# Designing a nanobody against a Flavobacterium lipocalin-like protein

The target was a lipocalin-like domain-containing protein from Flavobacterium.

Target sequence: MMKKIIPIIFILLAFTSCSDDDDNTNPLIGSWKLVKTRNFVYGAADYPNKETFTDYSDKNIVYTFDGKSNLTISIDGEKEEHEYEYKLDYLSGGPSSGEPKTQLVLIDNSKWTYGISDKGEMILGKSYVDGSDLYFVRQ

Starting nanobody, numbered sequentially along the chain: QVQLVESGGALVQPGGSLRLSCAASGFTLRYSNVRWYRQAPGKEREWVAGMNYGNGRTSYEDSVKGRFTISRDDARNTVYLQMNSLKPEDTAVYYCNVEPILEYWGQGTQVTVSS

Predicted structure:
Amino acid sequence: MMKKIIPIIFILLAFTSCSDDDDNTNPLIGSWKLVKTRNFVYGAADYPNKETFTDYSDKNIVYTFDGKSNLTISIDGEKEEHEYEYKLDYLSGGPSSGEPKTQLVLIDNSKWTYGISDKGEMILGKSYVDGSDLYFVRQ
Amino acid sequence: QVQLVESGGALVQPGGSLRLSCAASGFTLRYSNVRWYRQAPGKEREWVAGMNYGNGRTSYEDSVKGRFTISRDDARNTVYLQMNSLKPEDTAVYYCNVEPILEYWGQGTQVTVSS
């Protein structure tokens, strides 16, 4: 009775941890045009809805993330330089909060949530602190 | 360097007026929403007034409606809060806030309404 030896193919998933220069692990890298914001509304009596959208699609507002932790924001050709970090971290609690880590974008040490809309737009969000969410399309 | 700097806070008698300024540097206010908040001693910070980009709508906390007016001067990159008919209850540190392009807070200016 001949025993069949099945070769087990180990797929070695080599996770190379590179410096901030490793573009393959950071989906933000490139240029993103702001198209709209979803706004938190104070004083609901002054607005018919608690949620409003502001259209930015006719403005020239572009976020450019590089592979070296730099964010450049261009507004009508005027550029602002910022630092960013794309990381998994706690949104509002610590390790003992019971909340899982989530994907964040830190811009000048301020936490933004990261997401993708049903239409494939990138969303950088502050709604967790009653701020606005920013919707981007890749440029 | 990004900064928001409030100024114009002072000691004033009840019924008086003040105009607060909030000057932005290192970024443009032109496409942002602007807000004023205040914090009285021992209290949580509370929203006071806001002005949205786009439609330019203003909104006010009920206790300041008709007395306070928010405005902006995009050429000077500055936000204002005109405060009329001031009351002792308006005593607080006043903060400006801009969002959402990026979110920035000022360091605050003290308003004291006292006889």
């Amino acid at each position: 009775m001949m025993k069949k030896i099945i070769p087990i193919i180990f797929i070695l998933l080599a996770f190379t941890s590179c410096s901030d220069d490793d573009d393959n692990t950071n989906p933000l890298i490139g240029s993103w045009k702001l198209v709209k914001t979803r706004n938190f509304v104070y004083g609901a009596a002054d607005y018919p809805n608690k949620e409003t959208f502001t259209d930015y699609s006719d403005k020239n507002i572009v976020y450019t993330f590089d592979g070296k932790s730099n964010l450049t924001i261009s507004i009508d050709g005027e550029k602002e330089e910022h630092e960013y970090e794309y990381k998994l971290d706690y949104l509002s609690g610590g390790p003992s909060s019971g909340e899982p880590k989530t994907q964040l974008v830190l811009i000048d040490n301020s936490k933004w949530t990261y997401g993708i809309s049903d239409k494939g737009e990138m969303i950088l969000g502050k709604s967790y602190v009653d701020g606005s969410d920013l919707y981007f399309v890749r440029q | 360097q990004v900064q928001l700097v409030e100024s114009g806070g002072a000691l004033v008698q009840p019924g008086g007026s003040l105009r607060l300024s909030c000057a932005a540097s290192g970024f443009t206010l032109r496409y942002s929403n602007v807000r004023w908040y205040r914090q009285a001693p021992g209290k949580e910070r509370e929203w006071v007034a806001g002005m949205n980009y786009g439609n330019g709508r203003t909104s006010y906390e009920d206790s300041v409606k008709g007395r306070f007016t928010i405005s902006r001067d995009d050429a000077r990159n500055t936000v204002y809060l005109q405060m009329n008919s001031l009351k002792p209850e308006d005593t607080a540190v006043y903060y400006c806030n801009v969002e959402p392009i990026l979110e920035y807070w000022g360091q605050g200016t003290q308003v004291t309404v006292s006889s």

All structures and changes in binding described here were computed, not measured.

## 1. Y53G/R57P/E99I

With Y53G/R57P/E99I, predicted binding was much weaker. In CDR2, Y53 had rested against target T54 and Y56, and R57 against target Y47, while E99 in CDR3 had hydrogen-bonded to target S132. The candidate could not be placed reliably, and no single mutation could be blamed.

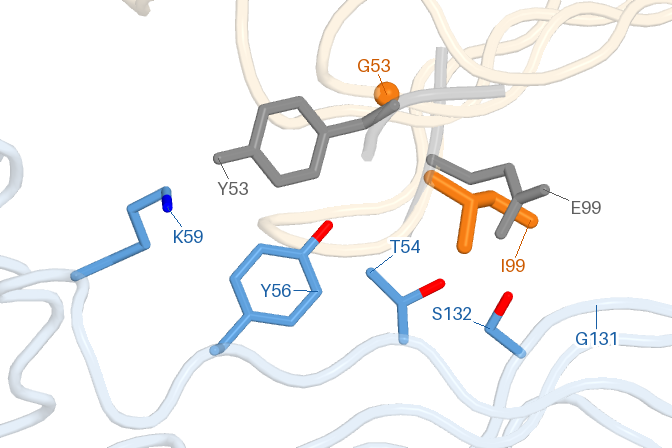
E99I and Y53G near target T54, Y56 and S132, with old side chains gray, new ones orange and target residues blue. The close-ups each come from a single predicted structure, whose polar contacts are dashed; the description keeps to bonds found in a majority of the models.

## 2. I101Y

The CDR3 mutation I101Y was predicted to weaken binding. Isoleucine had contacted target Y56 and made a backbone hydrogen bond to target Y63. Tyrosine gave no trustworthy pose, perhaps because its ring was too bulky here.

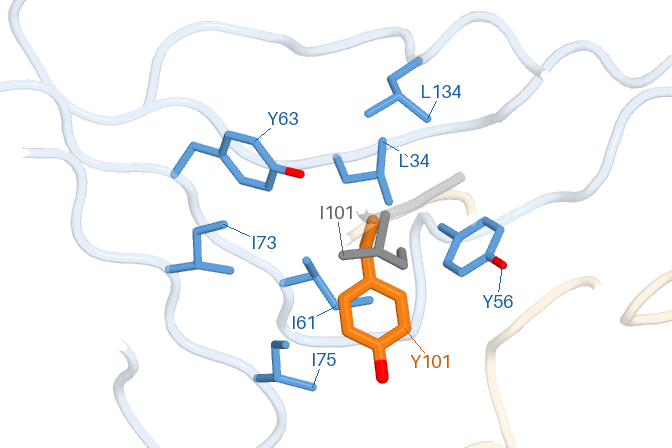
I101Y with target L34, Y56, I61 and Y63.

## 3. N33Y/Y53W/P100M

N33Y/Y53W/P100M was far inferior by the score. N33 in CDR1 had only grazed target N39 and S132, Y53 had lain against target T54 and Y56, and P100 in CDR3 against target T37, S132 and L134. All three side chains grew, so crowding was plausible, but the pose was too uncertain to tell.

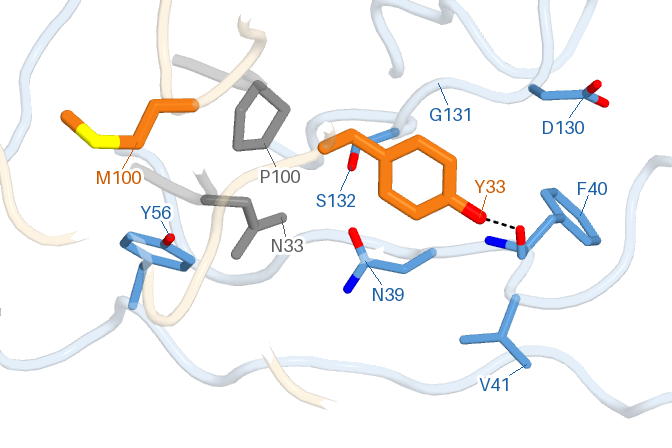
P100M and N33Y with target N39, Y56 and S132.

## 4. G54D

G54D, in CDR2, was predicted to strengthen binding. Glycine had hardly reached target T54, whereas aspartate packed against it, so the added side chain probably filled unused space. This candidate became the parent sequence.

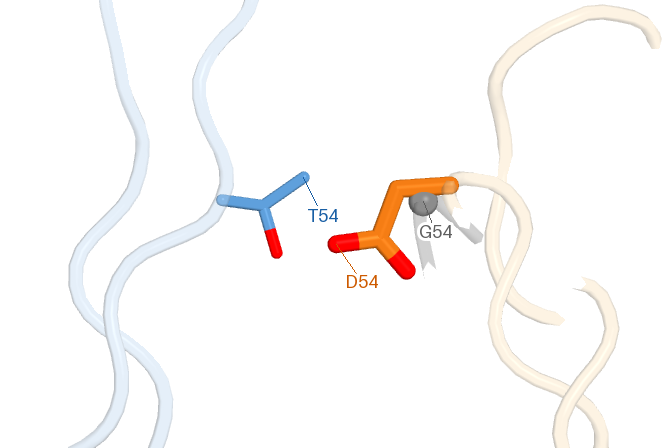
G54D beside target T54.

## 5. I101L

I101L left predicted binding essentially unchanged. Isoleucine had touched target L34 and Y56; leucine touched target Y56 and I61 and made a backbone hydrogen bond to target Y63. Elsewhere, contacts with target Y42, S132 and W112 disappeared. Either aliphatic side chain seemed to fit, and the parent sequence was kept.

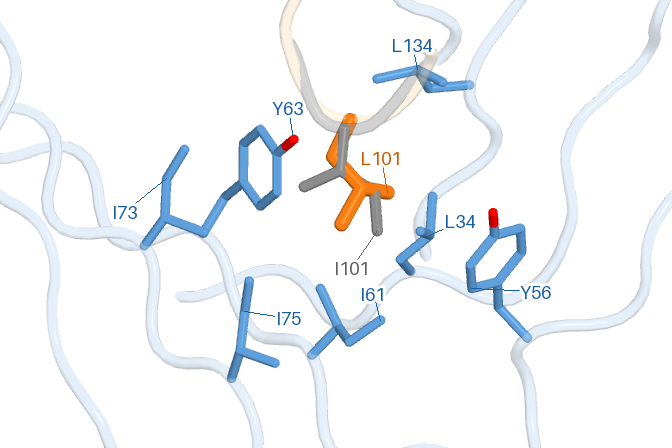
I101L among target L34, Y56, I61 and Y63.

## 6. Y31G

Predicted binding was much weaker with Y31G in CDR1. Tyrosine had packed against target K59, I61, I75 and D76, hydrogen-bonded to D76, and bonded through its backbone to target Y56. Glycine left no dependable pose, suggesting that this side chain anchored the loop.

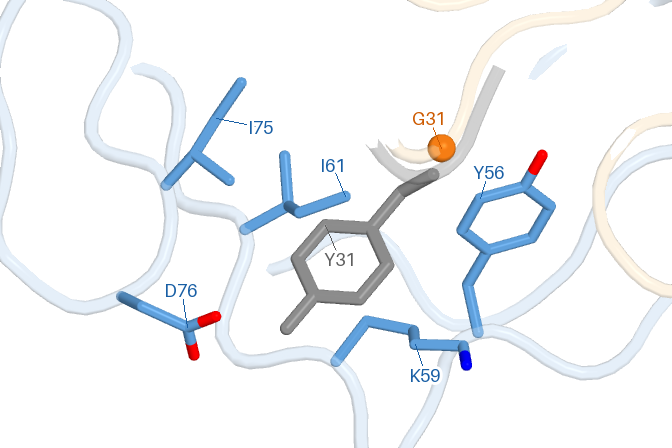
Y31G with target Y56, K59, I61, I75 and D76.

## 7. Y31F

Y31F was inferior by the score. Phenylalanine kept the backbone bond to target Y56 and the packing against target K59, I61 and I75, but lost both interactions with target D76. Binder I101 also left target L34. The tyrosine hydroxyl, a good donor for a carboxylate, apparently mattered in addition to the ring.

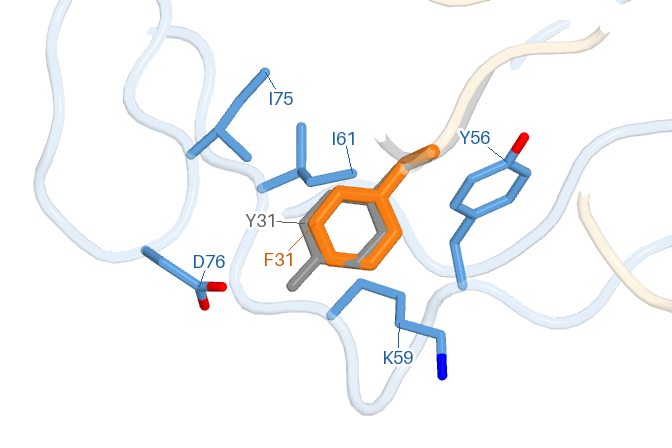
Y31F near target K59, I61, I75 and D76.

## 8. S32N

With S32N in CDR1, predicted binding was stronger. Neither residue touched the target consistently, although binder I101 gained contact with target Y63 and lost target L34. The contacts did not explain the gain. N32 joined the parent sequence.

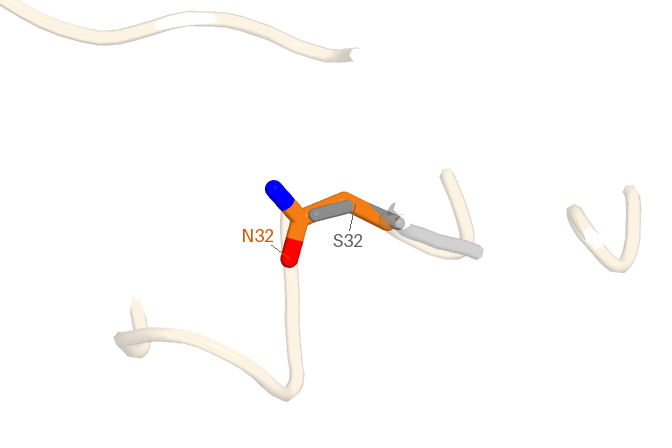
S32N, with no target residue close enough to draw.

## 9. F27N/R30K

The CDR1 pair F27N/R30K was about level by the score. F27 had skimmed target E80, whereas asparagine hydrogen-bonded to target E78. Lysine preserved arginine's salt bridge with target D76 and also touched target I75, while binder I101 traded target Y63 for L34. These changes brought no net benefit and were not kept.

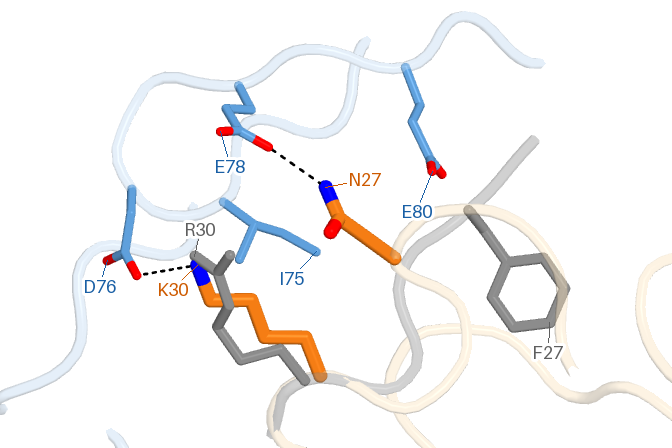
R30K and F27N with target I75, D76, E78 and E80.

## 10. G26L

G26L made little difference to predicted binding. At this CDR1 position, both glycine and leucine merely brushed target E80, so the extra hydrophobic surface seemingly found no partner. The parent sequence stayed.

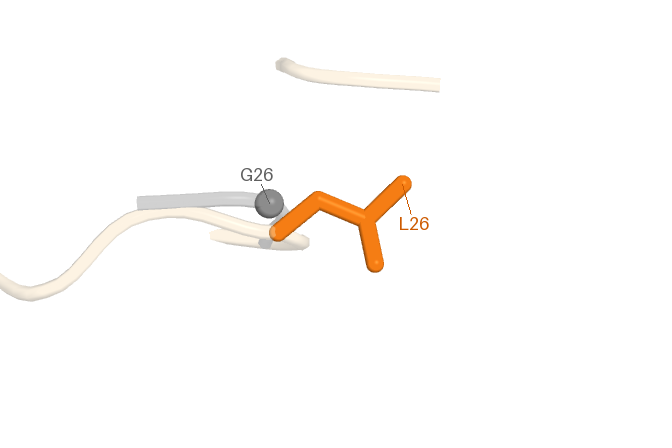
G26L, with no target residue near enough to show.

## 11. Y53A/L102E/E103Y

Y53A/L102E/E103Y was predicted to weaken binding greatly. Alanine gave up Y53's contacts with target T54, D55, Y56 and K59. In CDR3, L102 had nestled against target I73, H82, I107 and W112; glutamate instead put a negative charge near target E80, where repulsion was likely. Y103 replaced a salt bridge to target K126 with packing against target W112, K126, V129 and G131 and a hydrogen bond to the V129 backbone. Any benefit from that ring was apparently outweighed.

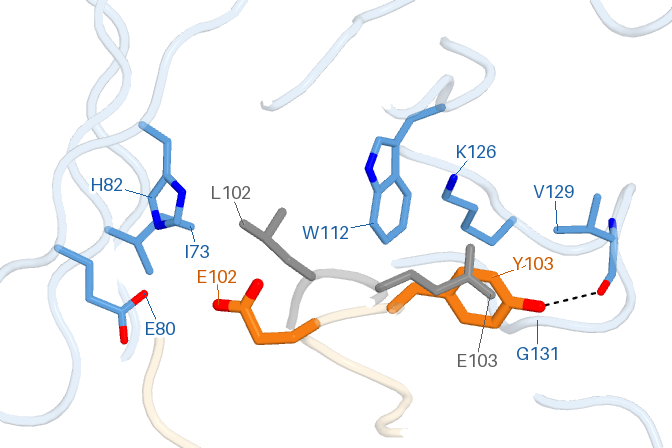
E103Y and L102E with target E80, H82, W112, K126 and V129.

## 12. R30K

R30K alone left predicted binding about the same. Both side chains formed a salt bridge with target D76, suggesting that either positive group would serve. The parent sequence retained arginine.

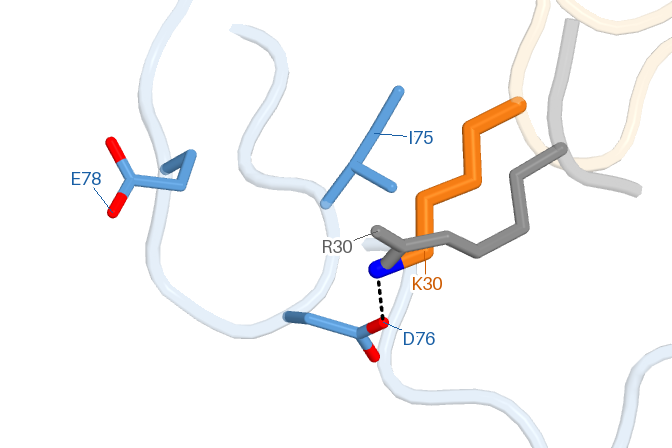
R30K beside target I75, D76 and E78.

## 13. N33D/E103D

N33D/E103D was superior by the score. N33 had lacked a stable contact, but aspartate formed a salt bridge with target K50. The shorter D103 kept glutamate's packing and salt bridge with target K126. The pose shifted, and binder E99 lost its hydrogen bond to target S132. The new charge pair may have helped, though neither mutation was tested alone. Both entered the parent sequence.

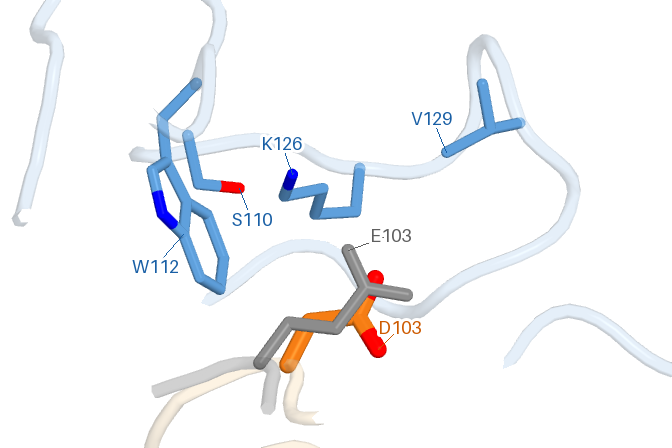
E103D with target S110, W112, K126 and V129.

## 14. T28V/D54I/I101L

For T28V/D54I/I101L, predicted binding was far weaker. In CDR1, V28 kept threonine's contact with target I75 and added packing and a backbone hydrogen bond to target E80. I54 still touched target T54 but lost aspartate's hydrogen bond to it and its salt bridge with target K50. L101 packed against target Y56 instead of Y63, which it now bonded through its backbone.

Elsewhere, bonds formed to target E78 and D108, but binder L102 left target I107 and W112. Since I101L had earlier been neutral, losing D54's polar contacts was a plausible but unproven cause.

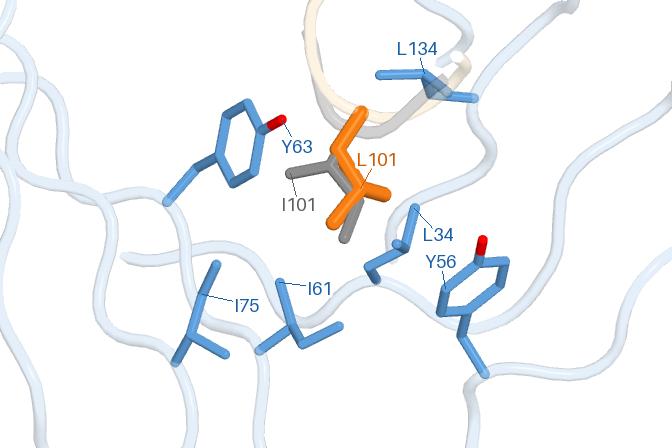
I101L with target L34, Y56, I61 and Y63.

## 15. Y53L/L102Y/D103Y

Y53L/L102Y/D103Y was predicted to strengthen binding. L53 abandoned tyrosine's contacts with target T54 and Y56. Y102 left the patch leucine had occupied around target I73 and W112, instead touching target I75 and hydrogen-bonding to target E80. Y103 exchanged the salt bridge to target K126 for packing against target W112, K126, V129 and G131, plus a hydrogen bond to the V129 backbone. The pose moved, and binder D54 lost its packing against target T54 but paired with target K59.

Y103 had made the same contacts in candidate 11, so the outcome probably depended on its companions, such as a donor near target E80 in place of an acid. All three mutations were carried forward.

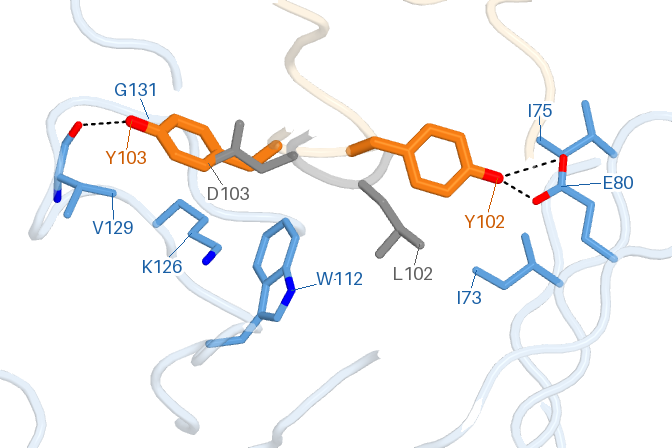
L102Y and D103Y with target I75, E80, W112, K126 and V129.

## 16. R30K/Y31V/Y103N

R30K/Y31V/Y103N was markedly inferior by the score. This time K30 failed to hold the salt bridge with target D76. Of the two tyrosines' many contacts, V31 retained only target I75 and N103 only target K126. New contacts with target D46, Y47 and E80 apparently could not compensate, and the parent sequence was kept.

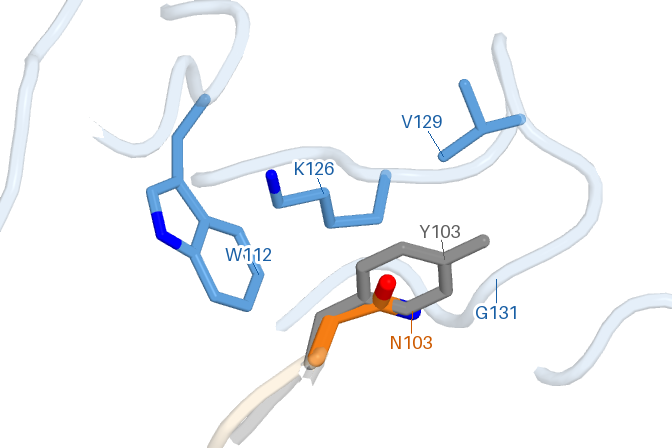
Y103N with target W112, K126, V129 and G131.

## The final design and what the target favors

Candidate 15 was the best overall, carrying S32N/N33D/Y53L/G54D/L102Y/E103Y relative to the start. Its predicted binding was much stronger than the starting nanobody's, and its interface was modelled with confidence.

Final sequence: QVQLVESGGALVQPGGSLRLSCAASGFTLRYNDVRWYRQAPGKEREWVAGMNLDNGRTSYEDSVKGRFTISRDDARNTVYLQMNSLKPEDTAVYYCNVEPIYYYWGQGTQVTVSS

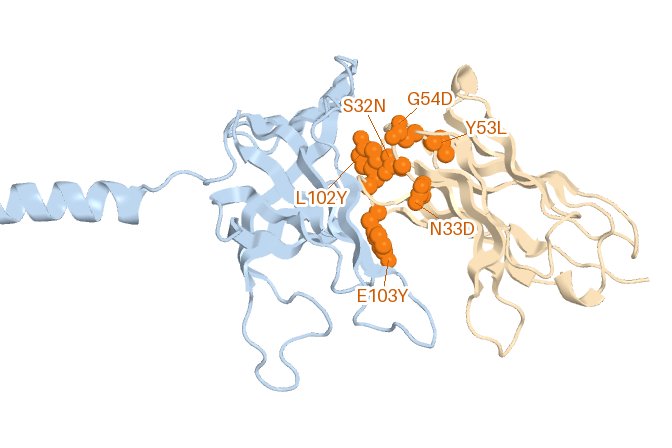
The final complex, with the target pale blue, the binder pale orange and the changed side chains as orange spheres.

The predictions favored an interface carried by CDR1 and CDR3. Binder position 31 called for tyrosine, with its ring against target K59, I61 and I75 and its hydroxyl toward target D76. Position 30 suited a positive charge for the same aspartate, while T28 met target I75 and E80. In CDR2, aspartate at 54 could pair with a target lysine.

In CDR3, P100 rested on target T37, and position 101 suited isoleucine or leucine near target Y56. Tyrosines at 102 and 103 were favored in combination with L53, the first bonding to target E80 and the second covering target W112, K126 and V129. The predictions argued against removing Y31's ring or hydroxyl, against tyrosine at 101 and, less certainly, against an acid at 102 or a hydrophobic replacement for D54.